A binder for this site on RsmD, a bacterial 16S rRNA guanine methyltransferase, faced a mixed chemical problem. The surface combined nonpolar side chains on a helix, the backbone of a strand, and charged loops. Covering the nonpolar part meant displacing water from its polar neighbors, which then needed new partners.

Target sequence: MRIVGGKHRGRQLKRVEKQTTRETADMVKVAVFNMLLSHMDGTVLDLFAGSGAYGIEAISRGVKHAIFVDHDKDACLTIKHNVEMIGETDASTIYNMSYETFLKTKLEGYTFDVVFLDPPYALNVYEDVISMLEPYINDSGVVVCESDKKLDLPEQIKSLHQIKEKMYGIKKITIYQK

Starting minibinder, 77 residues: SLVTPEELDGLDFEDFSEAQMQAAGRLAREAARRAAERLGLSEEEEFEVWLRALLKAGPAVKAIERGEPFSYEEFLQ

Here is the predicted structure of the unmutated complex.
């Protein structure tokens, strides 16, 4: 998996073994960030971070701070390795905890300009998670959902409205904006 | 030369099947590998070729499916 844009483009990231093929994941990431060109500033939340591919790409493209959350210790160690390798430890905060624990205990004091939601597909938590995050999303902030292409997501969740819906293979990218 | 953000906007994989996504990915990887081997490219140079190949891979997969001839040498021109 590679960083595709920004100041760290071309750097190879260490992967968590459960990912799809390298080519497919990199292709979807390129497409996602093409939809986010005006949003690469401020603070990003990568709530189901895995290897940190989304949050690290955002840092490379100009985001000031990335918060990574994953309950898997090996995923968090992989994120740590990747941010250290590119010299971005100071732009990164890594929480080795469940998304539920993070949402209950860590949200105070944060606001987000971009949120990435790429949960395990069997775990249909998008509406509940987005509802909980909404008060902490800055004006014009976006939530980027990666889901199974068959999953229908609500047109509106609180103040957030879908502005894009795109399909790439078996995956669907849905973007909400506040 | 580096792929610009404006050029990346031309990426064309929307509504591809999983098979088409995988075919485009393999095509771009192989194009970059062939160029790197032929020209002795560095890892950084090979990455830039891969990114340019990725920009062209969607249309190329569609053209191959229509039965159009394909050449790696012409693909990156």
């Amino acid at each position: 998996m590679r960083i595709v844009g920004g100041k760290h483009r071309g750097r190879q990231l260490k992967r968590v073994e459960k990912q799809t093929t390298r080519e497919t994941a990199d292709m979807v990431k390129v497409a996602v960030f093409n939809m986010l060109l005006s949003h690469m500033d401020g603070t990003v939340l990568d709530l189901f971070a895995g290897s940190g591919a989304y949050g690290i790409e955002a840092i490379s493209r100009g985001v000031k701070h990335a918060i990574f959350v994953d309950h898997d210790k090996d995923a968090c160690l992989t994120i740590k390795h990747n941010v250290e390798m590119i010299g971005e430890t100071d732009a990164s905060t890594i929480y080795n905890m469940s998304y539920e624990t993070f949402l209950k205990t860590k949200l105070e004091g944060y606001t987000f300009d971009v949120v990435f939601l790429d949960p395990p597909y069997a775990l249909n938590v998008y509406e509940d998670v987005i509802s909980m995050l909404e008060p902490y999303i800055n004006d014009s902030g976006v939530v980027v959902c990666e889901s199974d292409k068959k999953l229908d997501l609500p047109e509106q969740i609180k103040s957030l409205h879908q502005i894009k819906e795109k399909m790439y293979g078996i995956k669907k990218i849905t973007i909400y904006q506040k | 030369s580096l792929v610009t953000p404006e050029e990346l906007d031309g990426l064309d994989f929307e509504d591809f099947s999983e098979a088409q996504m995988q075919a485009a990915g393999r095509l771009a990887r192989e194009a970059a590998r062939r160029a790197a081997e032929r020209l002795g490219l560095s890892e950084e140079e090979e990455f830039e070729v891969w990114l340019r190949a990725l920009l062209k891979a969607g249309p190329a997969v569609k053209a191959i499916e229509r039965g159009e001839p394909f050449s790696y040498e012409e693909f990156l021109q």

All structures and outcomes were computed rather than measured, with each effect obtained by comparing predicted interfaces. Each mutant was made from, and judged against, the best design up to that point, called the parent sequence.

The first mutant combined L2E and E43P. The binder's loop residue L2 only grazed target R9, and E43, in helix 3, had no lasting contact. With these substitutions, affinity for the target was predicted to increase. E2 lay against target R9 and formed a salt bridge, while P43 stayed off the interface. Binder P5 gained contacts with target N34 and L37, although the binder's V3 and L8 lost backbone hydrogen bonds. Charge pairing was the likeliest explanation, but neither substitution was tested alone. Both entered the parent sequence.

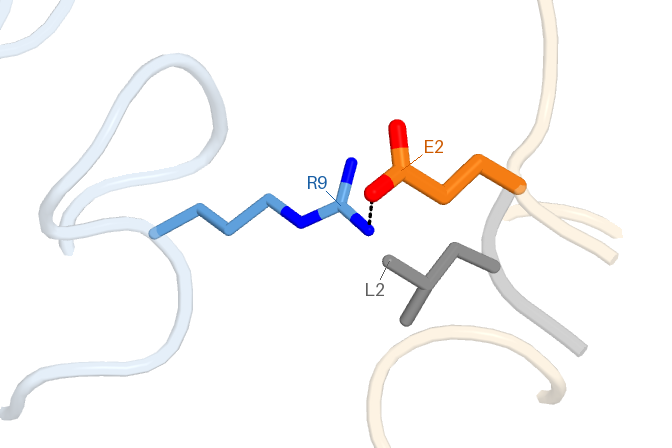
L2E beside target R9, with the old side chain in gray, the new one in orange and the target in blue. In every panel, a dashed line is a polar contact in that particular model; some don't hold up in repeat predictions, and the text doesn't count them.

Next came L39E and W50F. L39, in helix 2, had no regular partner, whereas W50, in helix 3, rested on target V4, D26 and V30. Modelled binding worsened sharply, and the parent sequence was kept. Neither new residue held a contact, and the bridge from binder E2 to target R9 disappeared. A phenyl ring was probably too small to span the patch covered by the indole, though the new charge at position 39 may also have disturbed the binder's fold.

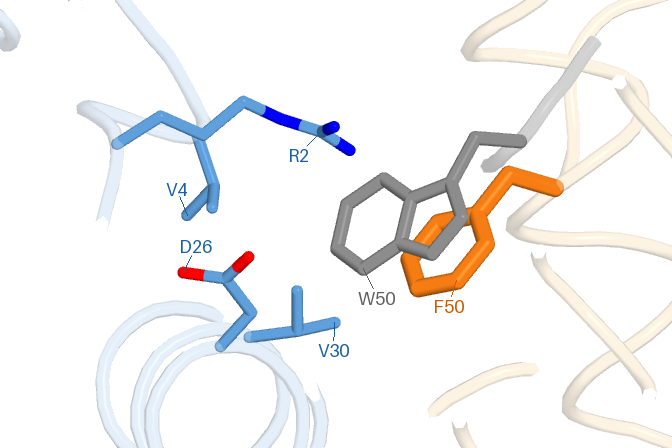
W50F with target R2, V4, D26 and V30.

Another mutant carried L8F, D9N and F13R. In helix 1, L8 touched target V30 and N34, and D9 hydrogen-bonded to that same asparagine; F13, in the following loop, lay against target M27 and Y168. The binder was expected to bind far less tightly, so the mutant was dropped. F8 and N9 lost touch with the target, R13 made a backbone hydrogen bond to target K166, and neighboring contacts rearranged. Crowding by F8, or a charge introduced over a nonpolar patch, could have displaced this segment.

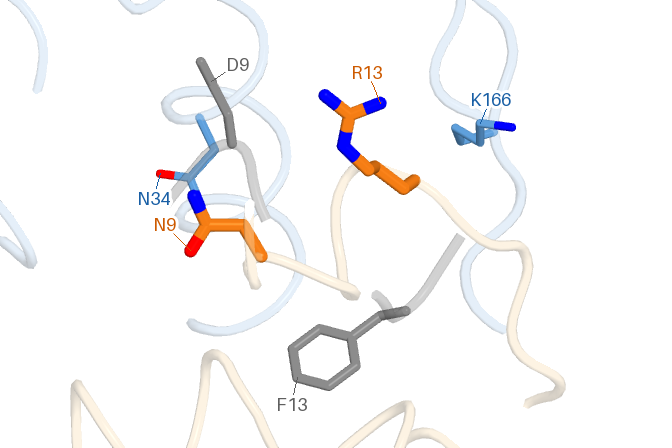
F13R and D9N with target N34 and K166, the old binder superimposed on the new pose.

F47N and V49A both altered helix 3. F47 had covered target R2, V4, R9 and G10, while V49 made no persistent contact. In this mutant, predicted recognition of the target was improved over the parent sequence. N47 still touched target G10 and now hydrogen-bonded to the backbone of target V4; A49 remained uninvolved. An amide plausibly suited the loop's backbone better than an aromatic ring did, although V49A may have contributed indirectly. Both substitutions were carried forward.

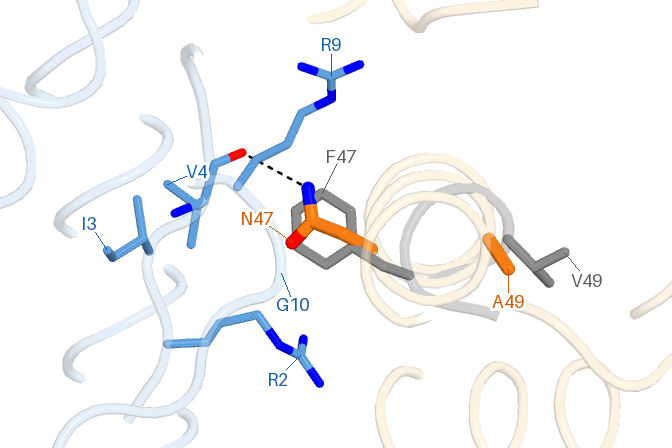
F47N and V49A with target R2, I3, V4, R9 and G10.

Helix 2 then received G25H, L27I and R38E. G25 only brushed target E23 and M27, and the other two positions had no stable partners. Computed affinity for the target increased. H25 settled against both target residues and hydrogen-bonded to the backbone of E23, while I27 and E38 stayed clear. Binder N47 gained a hydrogen bond to target R2, but binder R29 lost its salt bridge to target E23. Histidine may have filled space that glycine left empty, though its share of the gain was not isolated. All three joined the parent sequence.

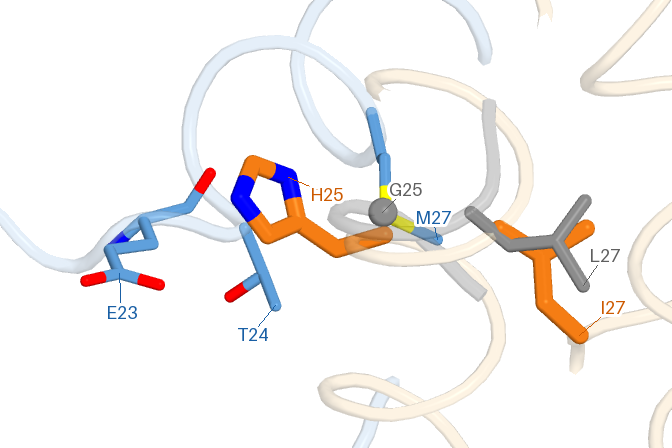
G25H and L27I with target E23, T24 and M27.

F13H and E14H changed the loop preceding helix 2. F13 sat among target M27, A31 and Y168, and E14 lay along target K166 in a salt bridge. Predicted binding worsened greatly, and the pair was discarded. The binder could not be placed reliably, so no new contacts could be read. Histidine is more polar than phenylalanine and lacks glutamate's shape and negative charge, so both interactions may have suffered.

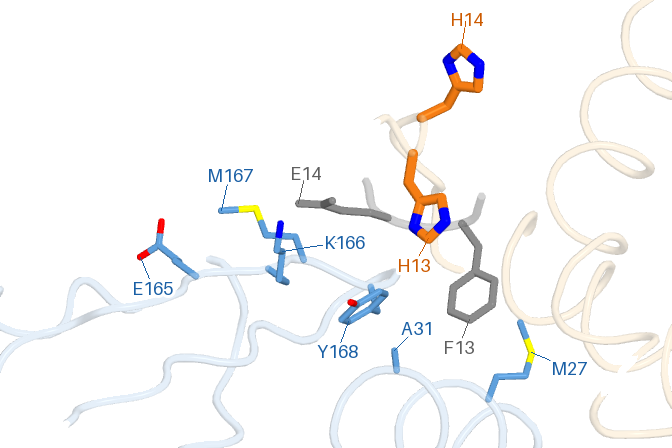
F13H and E14H superimposed on the parent's pose, near target M27, A31, K166 and Y168.

The next mutant combined F13V, F16S and H25F. F13 occupied the patch just described, F16 shared a backbone hydrogen bond with target G169, and H25 engaged target E23 and M27. This binder was expected to bind much less tightly and was not kept. Its position on the target was uncertain. Reduced nonpolar bulk in the loop and the loss of histidine's hydrogen bonding were possible causes that could not be separated.

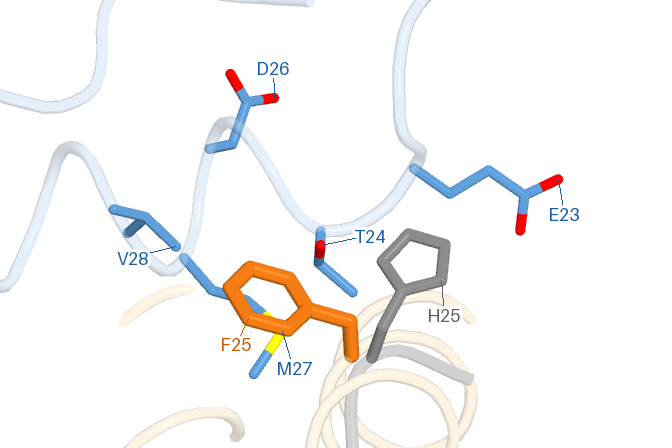
H25F superimposed on the parent's pose, near target E23, T24 and M27.

E14W and D15I replaced the binder loop's adjacent acids, which had respectively bridged to target K166 and paired with the backbone of target M167. Predicted recognition was far poorer than in the parent sequence, which was retained. No dependable complex emerged. Tryptophan may have fitted poorly beside the lysine, and the branched isoleucine may have altered the loop shape needed for backbone pairing.

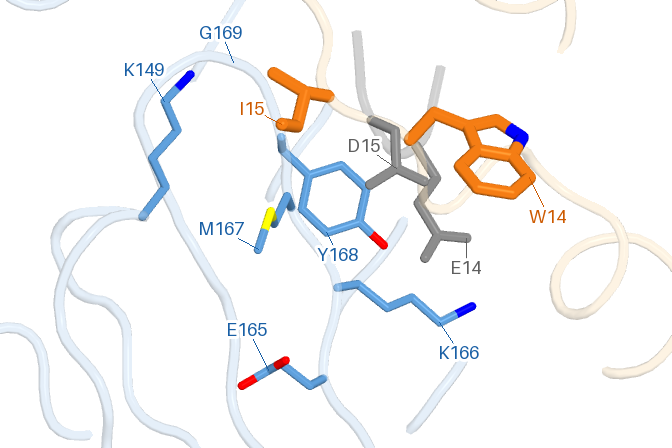
E14W and D15I with target K166, M167, Y168 and G169.

E2W, W50L and L51Y came together. E2 had paired with target R9, W50 spanned target R2, V4, D26, M27 and V30, and binder L51 also touched that V30. Computed affinity fell steeply, and none was adopted. With the binding geometry unresolved, the cause could only be inferred: a charge pair was removed, a broad ring gave way to a smaller side chain, and its neighbor became bulkier.

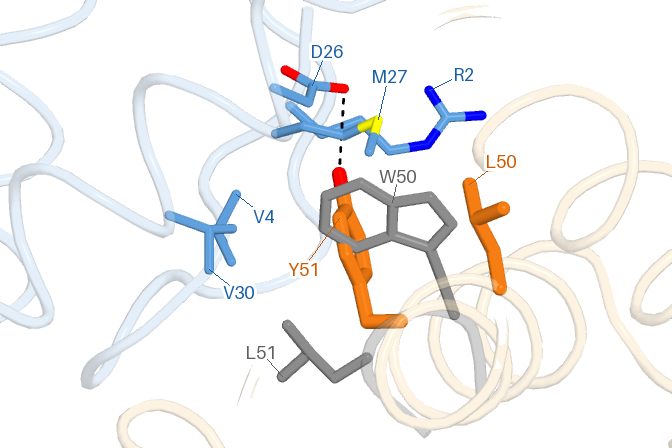
L51Y and W50L with target R2, V4, D26, M27 and V30.

E14L and E44K replaced two glutamates. E14 lay along target K166, and E44, in helix 3, along target R9, each in a salt bridge. Predicted binding worsened, and the parent sequence stood. L14 lost the bridge but stayed against target K166 and also reached Y168. K44 still touched target R9, now placing two positive charges close together. That repulsion and the lost charge pairs probably outweighed the added nonpolar contact.

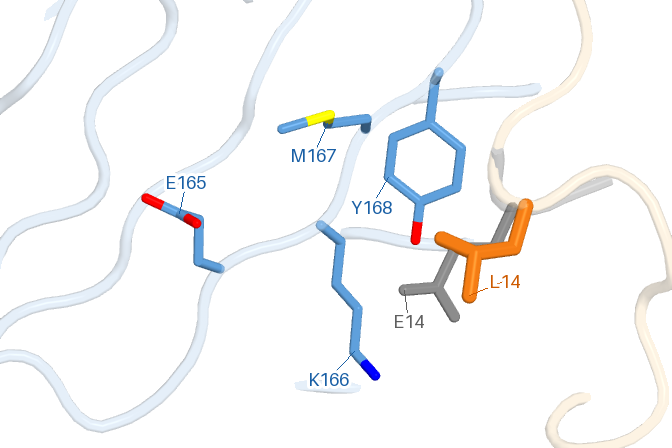
E14L with target E165, K166, M167 and Y168.

L11Y, N47Y and W50Q followed. Loop residue L11 touched target A31, N47 hydrogen-bonded to target R2 and the backbone of target V4, and W50 covered its broad patch. The mutant was expected to bind much less tightly, leaving the parent sequence in place. The prediction gave no trustworthy arrangement. The tyrosines may have fitted their sites poorly, and glutamine probably could not replace the indole's nonpolar face.

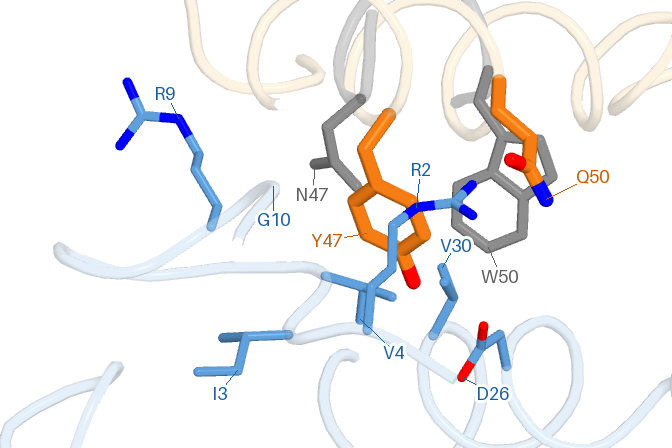
N47Y and W50Q superimposed on the parent's pose, near target R2, V4, G10, D26 and V30.

W50D and L54V changed successive turns of helix 3, where both old residues touched target M27 and the tryptophan reached well beyond it. Modelled recognition was far poorer than in the parent sequence, and both were rejected. No reliable placement was found. Both side chains shrank, probably uncovering nonpolar surface, and the aspartate may also have been repelled by target D26.

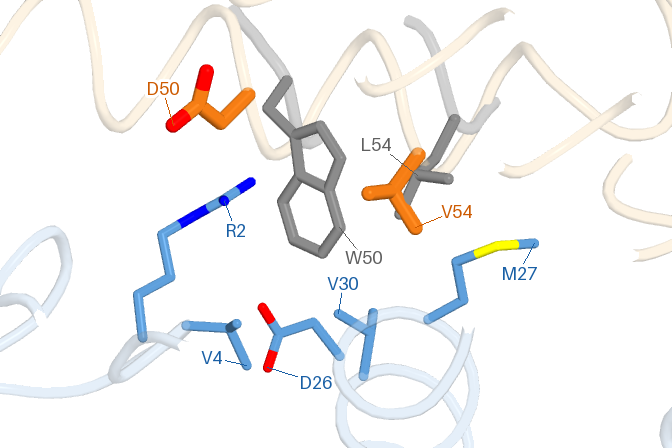
W50D and L54V superimposed on the parent's pose, near target V4, D26, M27 and V30.

L11F and E14A returned to the binder loop, where L11 met target A31 and E14 met target K166. Affinity was predicted to decrease greatly, so neither was kept. F11 found no lasting partner, and A14 only skimmed the target strand. Farther away, binder P5 lost its hydrogen bond to target N34, and binder E48 its bridge to target R9. Alanine was probably too short to lie along the lysine, and the larger ring may have shifted the loop.

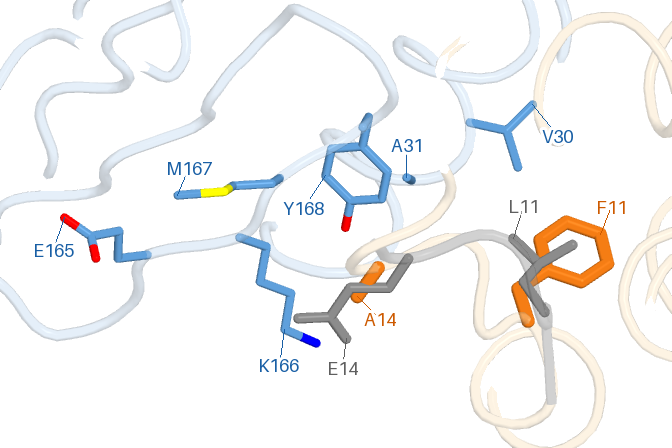
E14A and L11F with target V30, A31, K166 and Y168.

E14D and E44D shortened the acids paired with target K166 and R9 by one methylene each. Computed binding worsened sharply, and the glutamates stayed. Both salt bridges survived, and D14 added a hydrogen bond to the backbone of target M167, but it no longer lay against the lysine. Binder N47 and W50 also lost contact with target R2. Side-chain reach seemed to matter in addition to charge, although these contacts did not fully explain so large a loss.

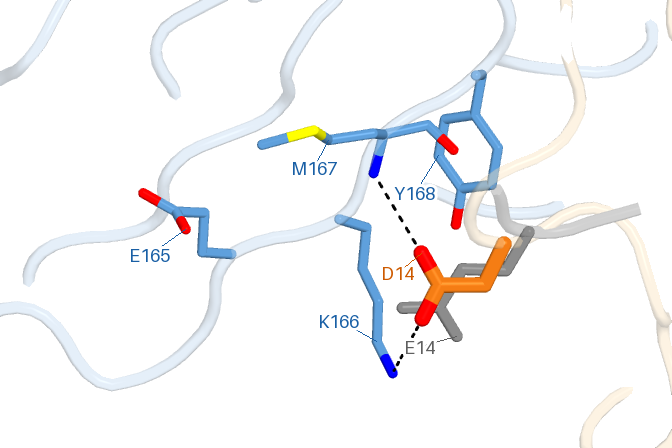
E14D with target E165, K166, M167 and Y168.

P5L and E48W altered helices 1 and 3. P5 touched target L37 and hydrogen-bonded through its backbone to target N34, while E48 bridged to target R9. The binder was expected to bind far less tightly, and the mutant was set aside. L5 only brushed target G5 and R61, and binder L8 and D9 lost their contacts with the target helix. W48 rested on target R9 without a charge pair. Helix 1 had apparently moved, perhaps because proline had helped to position it.

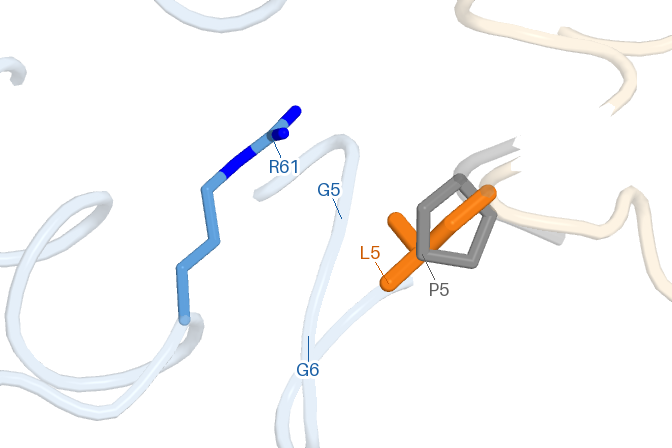
P5L with target G5, G6 and R61, the old binder superimposed on the new pose.

The best design overall was therefore the fifth mutant, carrying L2E, G25H, L27I, R38E, E43P, F47N and A in place of V49. It was predicted to bind far better than the starting design, through a confidently modelled interface.

Final sequence: SEVTPEELDGLDFEDFSEAQMQAAHRIAREAARRAAEELGLSPEEENEAWLRALLKAGPAVKAIERGEPFSYEEFLQ

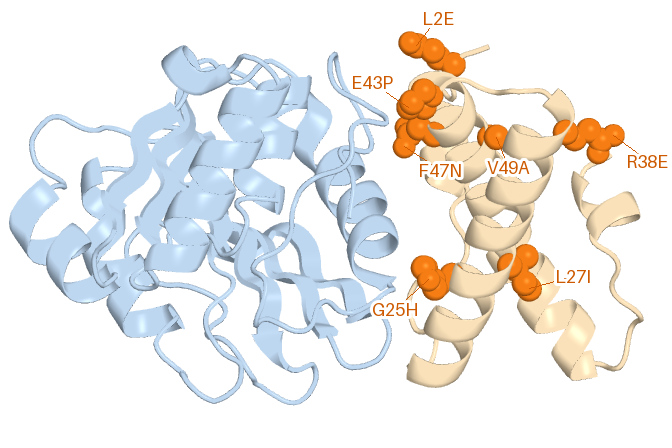
The final complex, with the target in pale blue, the binder in pale orange and the substituted side chains as orange spheres.

Taken together, the predictions favored a nonpolar center over target M27, V30, A31 and Y168, built on the binder's W50 and F13 and supported by its L8, L11, M21, L51 and L54. Every mutant that replaced W50 or F13 fared far worse, though always alongside other substitutions. At the rim, they favored glutamates at binder positions 2, 44 and 48 around target R9, and at position 14 along target K166. They also favored side chains able to hydrogen-bond to target backbone, histidine at 25 and asparagine at 47, with binder P5 and D9 kept beside target N34 and the backbone of binder residues 15 and 16 paired with target M167 and G169. They argued against smaller or polar residues in the center, added aromatic bulk at positions 8 and 11, a positive charge beside target R9, and shortened acids at the rim, even when the charge was preserved.